# Nanobody edits against a bacterial methyltransferase domain-containing protein

The target was a methyltransferase domain-containing protein from bacteria.

Target sequence: MLYDPWLDRWLPLLTQQYSGELVLDIGCGHGDDLRTLARAGFRVMGFDRSAVAVALARRRVPGARIEHTDFRERFAVGVPSLGVVVASLSLHYYPWEETLALVAKIRSALRPGGLLLCRLNSTTDRHFGAGRGDEIEPNLFLIDGHPKRFFDEESVSALFSKGWKTLSIQQLHTRKYLRQKALWEVVLERSAN

Starting nanobody, numbered sequentially: QVQLQESGGGLVQAGGSLRLSCAASGSLSGLVAMDWDRQAPGKQRELVATITSDGSIKYADSVKGRFTISRDNAKNTVYLQMNSLKPEDTAVYYCNAKIRRTETLVFNYWGQGTQVTVSS

In silico complex, binder last:
């Protein structure tokens, strides 16, 4: 399966309580999640570091504001106030301190009551590289020249330890290609400061 | 990390019985509840039965009186006894565990599911 429509489960909540809000998809890829959200009536933005992905996403979601950019650099300049942030398998490229900083920036960009929906690689993912390659730091591996972090309970807890209200944290198994992929699905509301 | 493995599924005639098991490994410290859910083809996953850490039990209306959830704490295993099975009970049955790890964070773990097929 090339696309997992994981947001479909969340569309009732999103359309009922976040209707018309600005949504940012961090690591939007070819725009599948952006298209789901645009079709549901949201104003959508997307960031991706791949020029090819951005070009495809712009064609697939012509009403979306899609930028070819590095997320860390783009957040440093500042983003508009957001109602919803989506980050599906896009927060795992960084050393731990930078991962914490990025999540802090995402939280700051969300309005109070705004929603973060993200998916993270699980350390139990036996088929997609957990524990493979050179370990650069705990749970961060250099796989084919690229850093890839896998998250366990402790790291998910640490990443979201303060300033969030939990709607859902689930460890899921999905069939990506011919093998099971283990991931965390994390849905959080930004609490008031 | 908590891992869940379901077993006991299979093919059974209407009116028959099956007993599903869900073996949990890893730390269950902070356990809130364990559930059985099911998903039939083309339908959304639905809650079938839940047993909380304090022993409270709830069932979906469609299975009340026919299904019984129970827990063996010594084996970290939850069971679903399914009696008087109907063709509409045909589904993949999933075990779920809800674990509180912090004051605000509750983690959900799912098994990979076991197929139950009830023939008429």
């Amino acid at each position: 399966m090339l696309y997992d429509p994981w947001l479909d489960r969340w569309l009732p909540l999103l359309t009922q309580q976040y209707s018309g809000e600005l949504v940012l998809d961090i690591g939007c890829g070819h725009g599948d999640d952006l298209r789901t959200l645009a079709r549901a009536g949201f104003r959508v933005m997307g960031f991706d570091r791949s020029a090819v992905a951005v070009a495809l996403a712009r064609r697939r979601v012509p009403g979306a504001r899609i930028e070819h950019t590095d997320f860390r650099e783009r957040f440093a300049v500042g983003v508009p106030s957001l109602g919803v942030v989506v980050a599906s398998l896009s927060l795992h490229y960084y050393p731990w301190e930078e991962t914490l900083a990025l999540v802090a920036k995402i939280r700051s960009a969300l309005r109070p009551g705004g929603l973060l929906l993200c998916r993270l690689n699980s350390t139990t993912d036996r088929h997609f590289g957990a524990g493979r390659g050179d370990e650069i730091e705990p749970n961060l591996f250099l796989i084919d020249g690229h850093p890839k972090r896998f998250f366990d309970e402790e790291s998910v807890s640490a990443l979201f330890s303060k300033g969030w209200k939990t709607l859902s944290i689930q460890q899921l198994h999905t069939r990506k290609y011919l093998r099971q992929k283990a991931l965390w699905e994390v849905v959080l509301e930004r609490s008031a400061n | 990390q908590v891992q869940l493995q379901e077993s006991g599924g299979g093919l059974v005639q209407a009116g028959g019985s099956l007993r599903l098991s869900c073996a949990a490994s890893g730390s269950l410290s902070g356990l809130v509840a364990m559930d059985w859910d099911r998903q039939a083809p083309g339908k959304q996953r639905e809650l079938v039965a839940t047993i909380t850490s304090d022993g409270s039990i709830k069932y979906a209306d469609s299975v009340k009186g026919r299904f019984t959830i129970s827990r063996d704490n010594a084996k970290n295993t939850v069971y679903l006894q399914m009696n008087s099975l109907k063709p509409e009970d045909t589904a993949v049955y999933y075990c779920n565990a809800k674990i509180r790890r912090t004051e605000t964070l509750v983690f959900n773990y799912w098994g990979q599911g076991t197929q139950v097929t009830v023939s008429s």

None of these binders was made or assayed, and all structures and outcomes are predictions.

## 1. L105I and F107H

The first mutant changed two CDR3 residues of the starting design: L105, which lay against target S157 and I169, and F107, which contacted target E153, V156, I169 and W184. Computed binding went down sharply, and no reliable pose emerged. Polar histidine may have suited this largely hydrophobic patch poorly, although the edits were not separated.

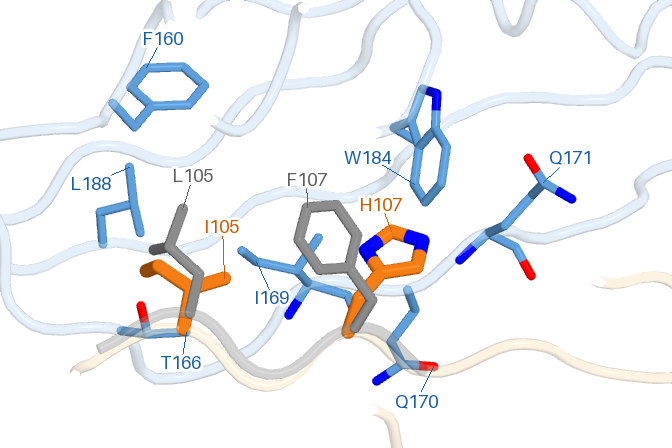
L105I and F107H overlaid on the earlier pose near target F160, I169 and W184, with old side chains gray, new ones orange and target residues blue. Throughout, dashed lines are the polar contacts of just the one model drawn; the text goes by what most predictions agree on, which may be fewer bonds.

## 2. I57T and Y109P

In CDR2, I57 had no consistent target contact, while Y109 in CDR3 hydrogen-bonded to target E153 and rested against E153, Q171 and W184. The mutant ranked far better and became the incumbent, the design to which subsequent edits were applied.

T57 also made no lasting contact, and P109 touched only target Q171. Binder Q3 reached target T124, and L105 exchanged target I169 for S161. Binder N108 gained a hydrogen bond to target Q170 and lost one to the I169 backbone, while binder W110 lost its bond to Q170. Proline may have stiffened the loop favorably, but the contacts did not explain the gain, and neither edit was isolated.

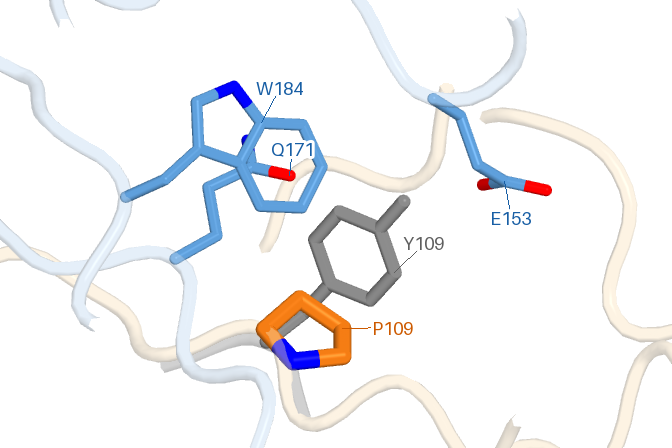
Y109P beside target E153, Q171 and W184.

## 3. F107W

This edit enlarged the aromatic ring lying against target E153, V156, I169 and W184. The mutant was predicted to bind much more weakly and could not be placed with confidence. The indole was probably too bulky for the space that phenylalanine filled.

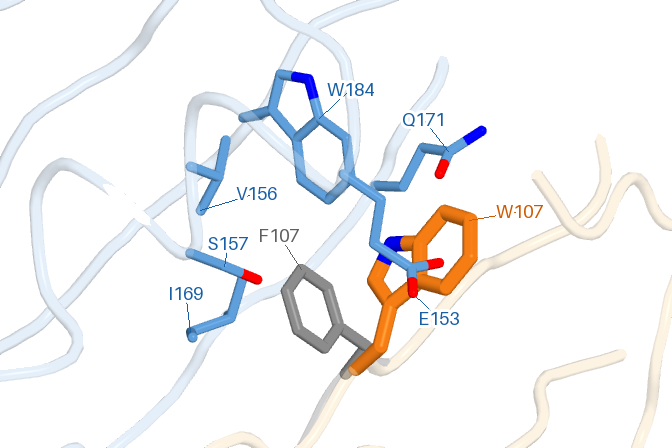
F107W overlaid on the earlier pose among target E153, V156, I169 and W184.

## 4. L105V and F107W

Binder L105, now touching target S157 and S161, was shortened, while F107 on the V156, I169 and W184 patch again became tryptophan. The mutant ranked far worse, with its position on the target unresolved. F107W had done as much alone, so little could be inferred about valine.

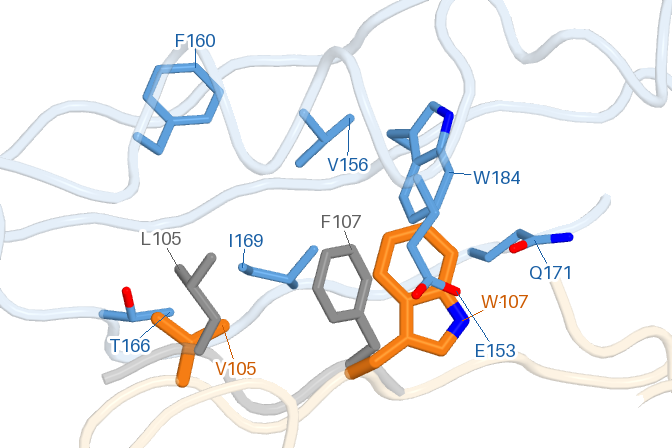
L105V and F107W overlaid on the earlier pose near target V156, F160, I169 and W184.

## 5. N108K

The backbone of binder N108 hydrogen-bonded to the backbones of target I169 and Q171, and the residue also lay against and bonded to Q170. With lysine, the modelled interaction got much weaker and no dependable pose remained. A flexible, charged side chain may have been unfavorable beside this target strand, though no contacts were available to confirm it.

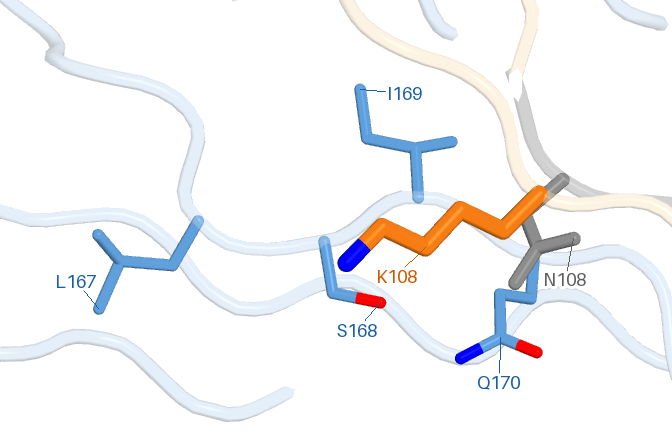
N108K near target S168, I169 and Q170.

## 6. N108S

Serine shortened the same binder residue, which had bonded to target I169, Q170 and Q171. Computed binding went down. S108 kept the backbone pairing and still touched Q170, but the hydrogen bond to Q170 passed to binder W110. A like-charge approach between binder R45 and target R9 disappeared. Serine perhaps offered too little surface to Q170.

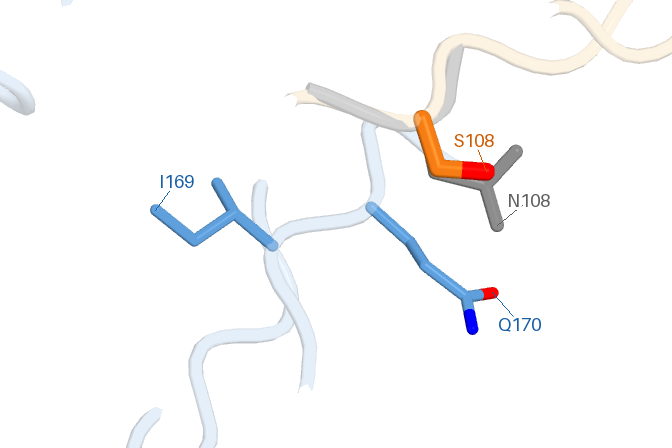
N108S beside target I169 and Q170.

## 7. N108I and P109Y

Isoleucine replaced N108 alongside target Q170, and tyrosine returned in place of P109, which touched target Q171. This mutant ranked worse than the incumbent.

I108 kept the backbone pairing but made no hydrogen bond to Q170. Y109 recovered its bond to target E153 and its contact with W184, and binder L105 and W110 regained their earlier contacts. However, binder Q1 lost a bond to the target E153 backbone, and Q3 left T124. These losses at the nanobody's N-terminus may have offset the gains, but neither edit could be singled out.

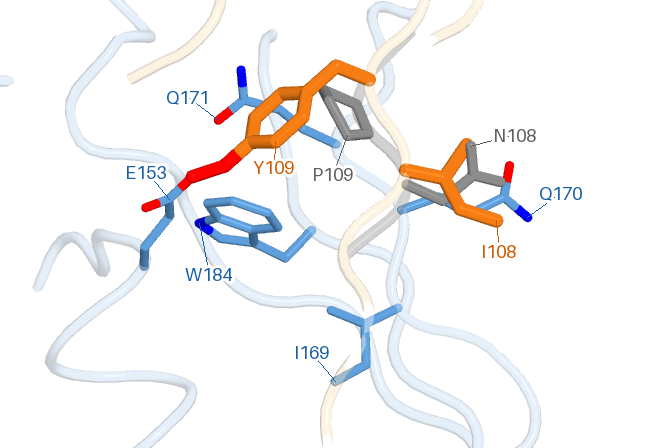
N108I and P109Y near target E153, Q170, Q171 and W184.

## 8. F107Y and N108L

A hydroxyl was added to F107, which contacted target V156, I169 and W184, and leucine replaced N108 beside target Q170. The modelled interaction weakened greatly, leaving the binding mode uncertain. The hydroxyl may have lacked room or a polar partner, although leucine could also have contributed.

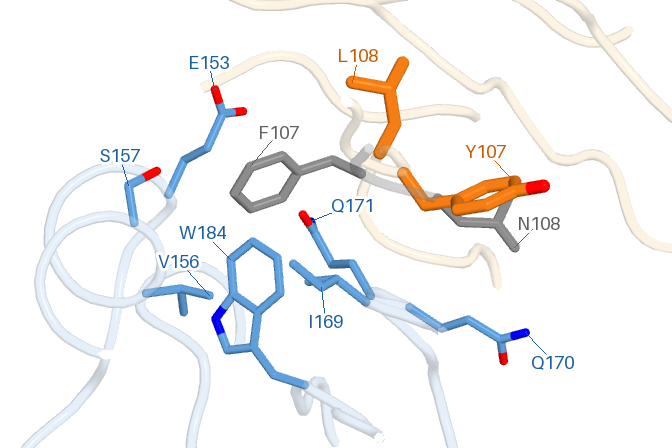
F107Y and N108L overlaid on the earlier pose near target V156, I169, Q170 and W184.

## 9. T104D and F107Y

Binder T104 formed a backbone hydrogen bond with target T166. It became aspartate, while F107 on the hydrophobic patch again became tyrosine. The mutant ranked far worse and yielded no trustworthy pose. Tyrosine was common to this mutant and the previous one, making it the likelier cause, but it was never tried alone.

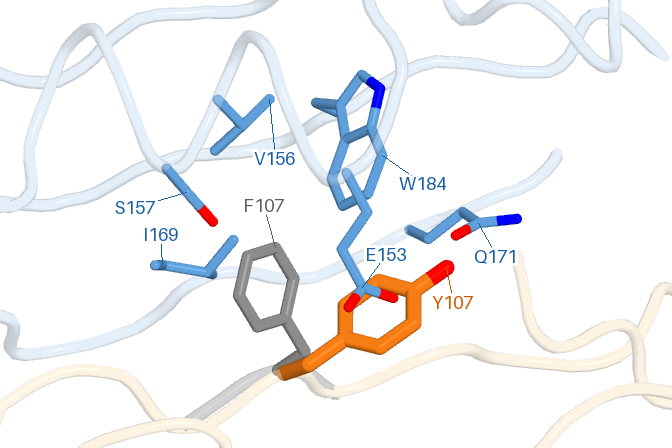
F107Y overlaid on the earlier pose among target E153, V156, I169 and W184.

## 10. V106R

Arginine replaced V106, a CDR3 residue that only grazed target I169. Computed binding fell steeply, and the complex could not be modelled reliably. So slight a contact did not explain the loss; valine may instead have supported the loop's shape.

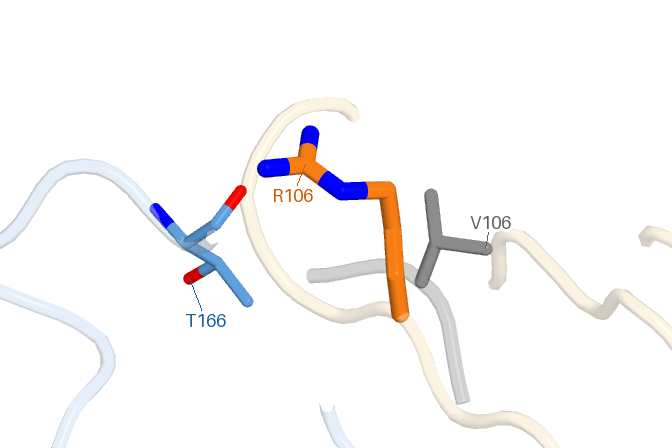
V106R overlaid on the earlier pose near target T166.

## 11. F107I and N108G

These edits removed the ring that contacted target V156, I169 and W184 and the side chain beside target Q170. The mutant was predicted to bind far more weakly, with no well-defined pose. Lost packing and glycine's flexibility were both plausible causes.

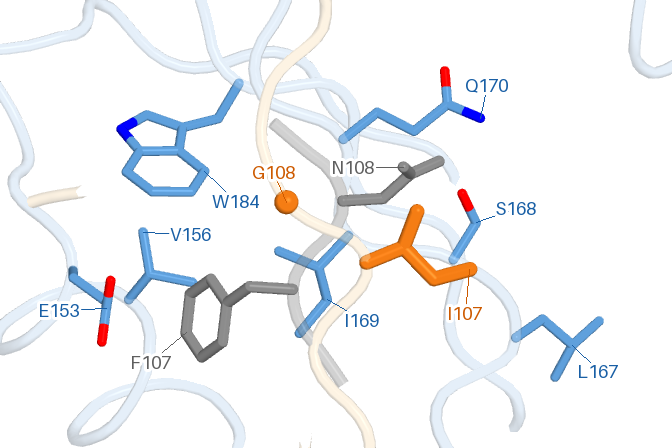
F107I and N108G overlaid on the earlier pose near target V156, I169, Q170 and W184.

## 12. F107N

A small amide replaced the ring resting on target E153, V156, I169 and W184. The modelled interaction got much weaker. The nanobody adopted a different pose in which N107 only brushed target I169 and Q170, suggesting that the phenyl ring had anchored the loop.

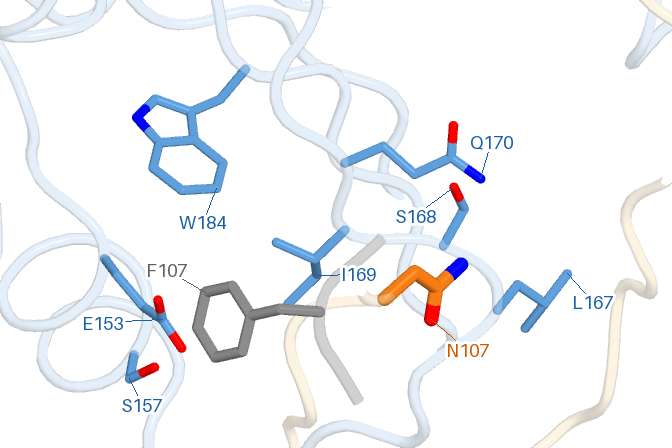
F107N near target E153, I169, Q170 and W184.

## 13. F107P and N108I

Proline replaced F107 on the hydrophobic patch, and isoleucine replaced N108 beside target Q170. The mutant ranked far worse and had no credible placement. I108 had allowed a pose in mutant 7, so suspicion fell on proline, which removed the ring and constrained the backbone next to the strand pairing.

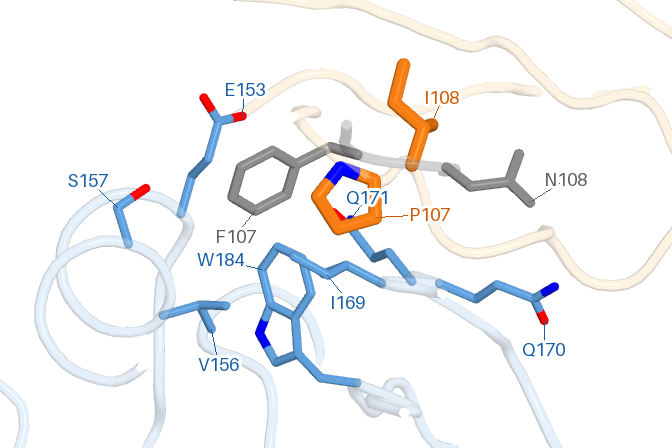
F107P and N108I overlaid on the earlier pose near target V156, I169, Q170 and W184.

## 14. V106I and P109Q

Binder V106, in marginal contact with target I169, was enlarged, and P109, against target Q171, became glutamine. Computed binding dropped markedly, and the pose was indeterminate. Either edit might have disturbed the loop's conformation, but the contacts offered no explanation.

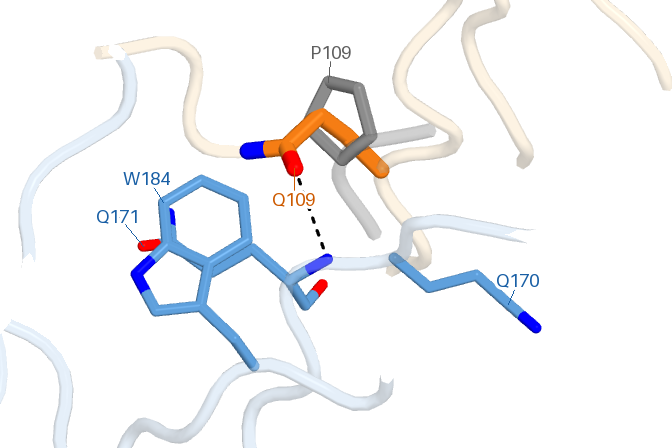
P109Q near target Q170, Q171 and W184.

## 15. F107I

Isoleucine alone replaced the ring contacting target E153, V156, I169 and W184. The mutant was predicted to bind much more weakly. In an altered pose, I107 touched E153 and W184 but neither V156 nor I169. Hydrophobicity was apparently insufficient without phenylalanine's flat shape and reach.

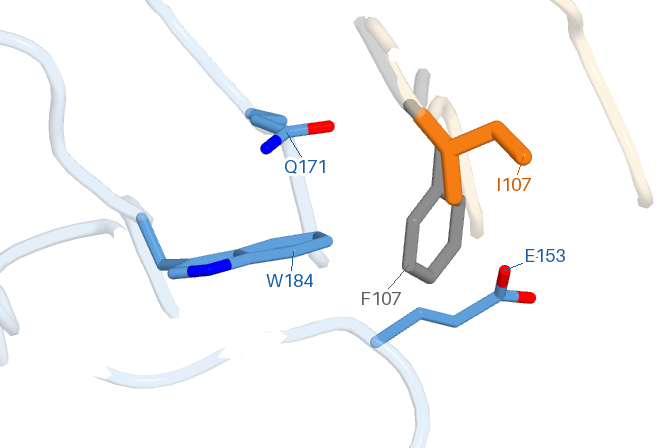
F107I near target E153, Q171 and W184, with the earlier binder overlaid on the new pose.

## 16. L105M

Methionine replaced L105, which lay against target S157 and S161. The modelled interaction got stronger, and this mutant became the incumbent. M105 kept S157 and exchanged S161 for F160 and I169; its longer, unbranched side chain probably reached this hydrophobic surface more easily. The gain came despite binder N108 losing its hydrogen bond to target Q170 and binder Q112 leaving target Q180.

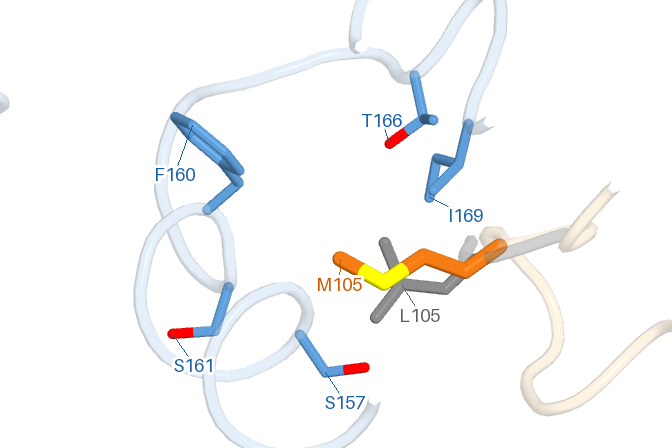
L105M among target S157, F160, S161 and I169.

## 17. N108W and P109H

In the incumbent, N108 paired with the target backbone at I169 and Q171 and lay against Q170, while P109 scarcely reached Q171. With both replaced, the mutant was predicted to bind more tightly and became the incumbent.

W108 preserved the backbone pairing and the Q170 contact. H109 hydrogen-bonded to target E153 and Q171 and also contacted W184. Binder W110 regained its bond to Q170, Q1 shifted from target Q171 to T124, and binder R45 was no longer near target R9. Histidine's compact polar ring plausibly suited this site, and tryptophan may have covered Q170 better, but their contributions were not separated.

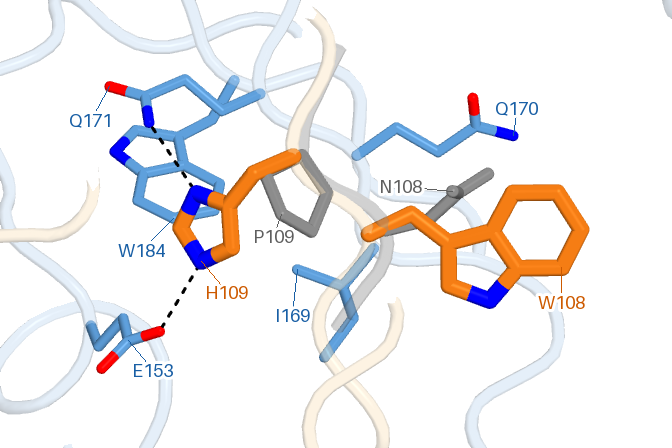
N108W and P109H near target E153, Q170, Q171 and W184.

## The final design and the target's preferences

Mutant 17 was the best overall. Carrying I57T, L105M, N108W and Y109H, it ranked far better than the start, and its interface was predicted with confidence.

Final sequence: QVQLQESGGGLVQAGGSLRLSCAASGSLSGLVAMDWDRQAPGKQRELVATITSDGSTKYADSVKGRFTISRDNAKNTVYLQMNSLKPEDTAVYYCNAKIRRTETMVFWHWGQGTQVTVSS

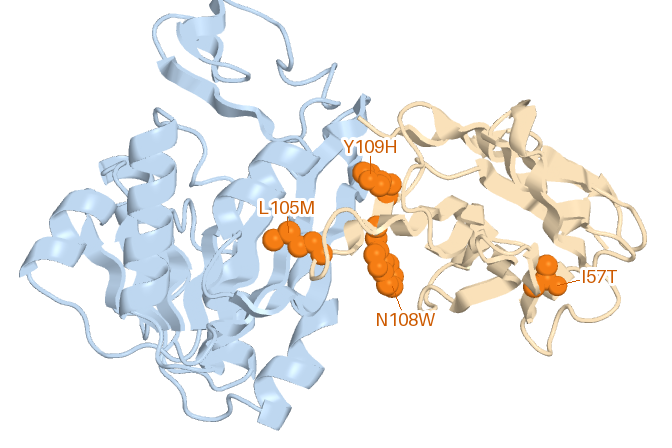
The final complex, with the target pale blue, the binder pale orange and side chains that differ from the start as orange spheres.

The predictions favored a CDR3 that paired its backbone with the target strand at I169 and Q171 and placed phenylalanine at binder position 107, against target V156, I169 and W184. Position 105 did best with a long, flexible hydrophobic side chain reaching target F160. Tryptophan at 108 was favored together with histidine at 109, a ring able to bond to target E153 and Q171. Binder R101 added a salt bridge to E153, and framework residues Q1 and W110 extended the interface, though none of these was varied.

The main change to avoid was replacing F107, since every mutant that did so ranked far worse, whether the substitute was larger, smaller or more polar. The predictions also disfavored arginine at 106 and lysine or serine at 108.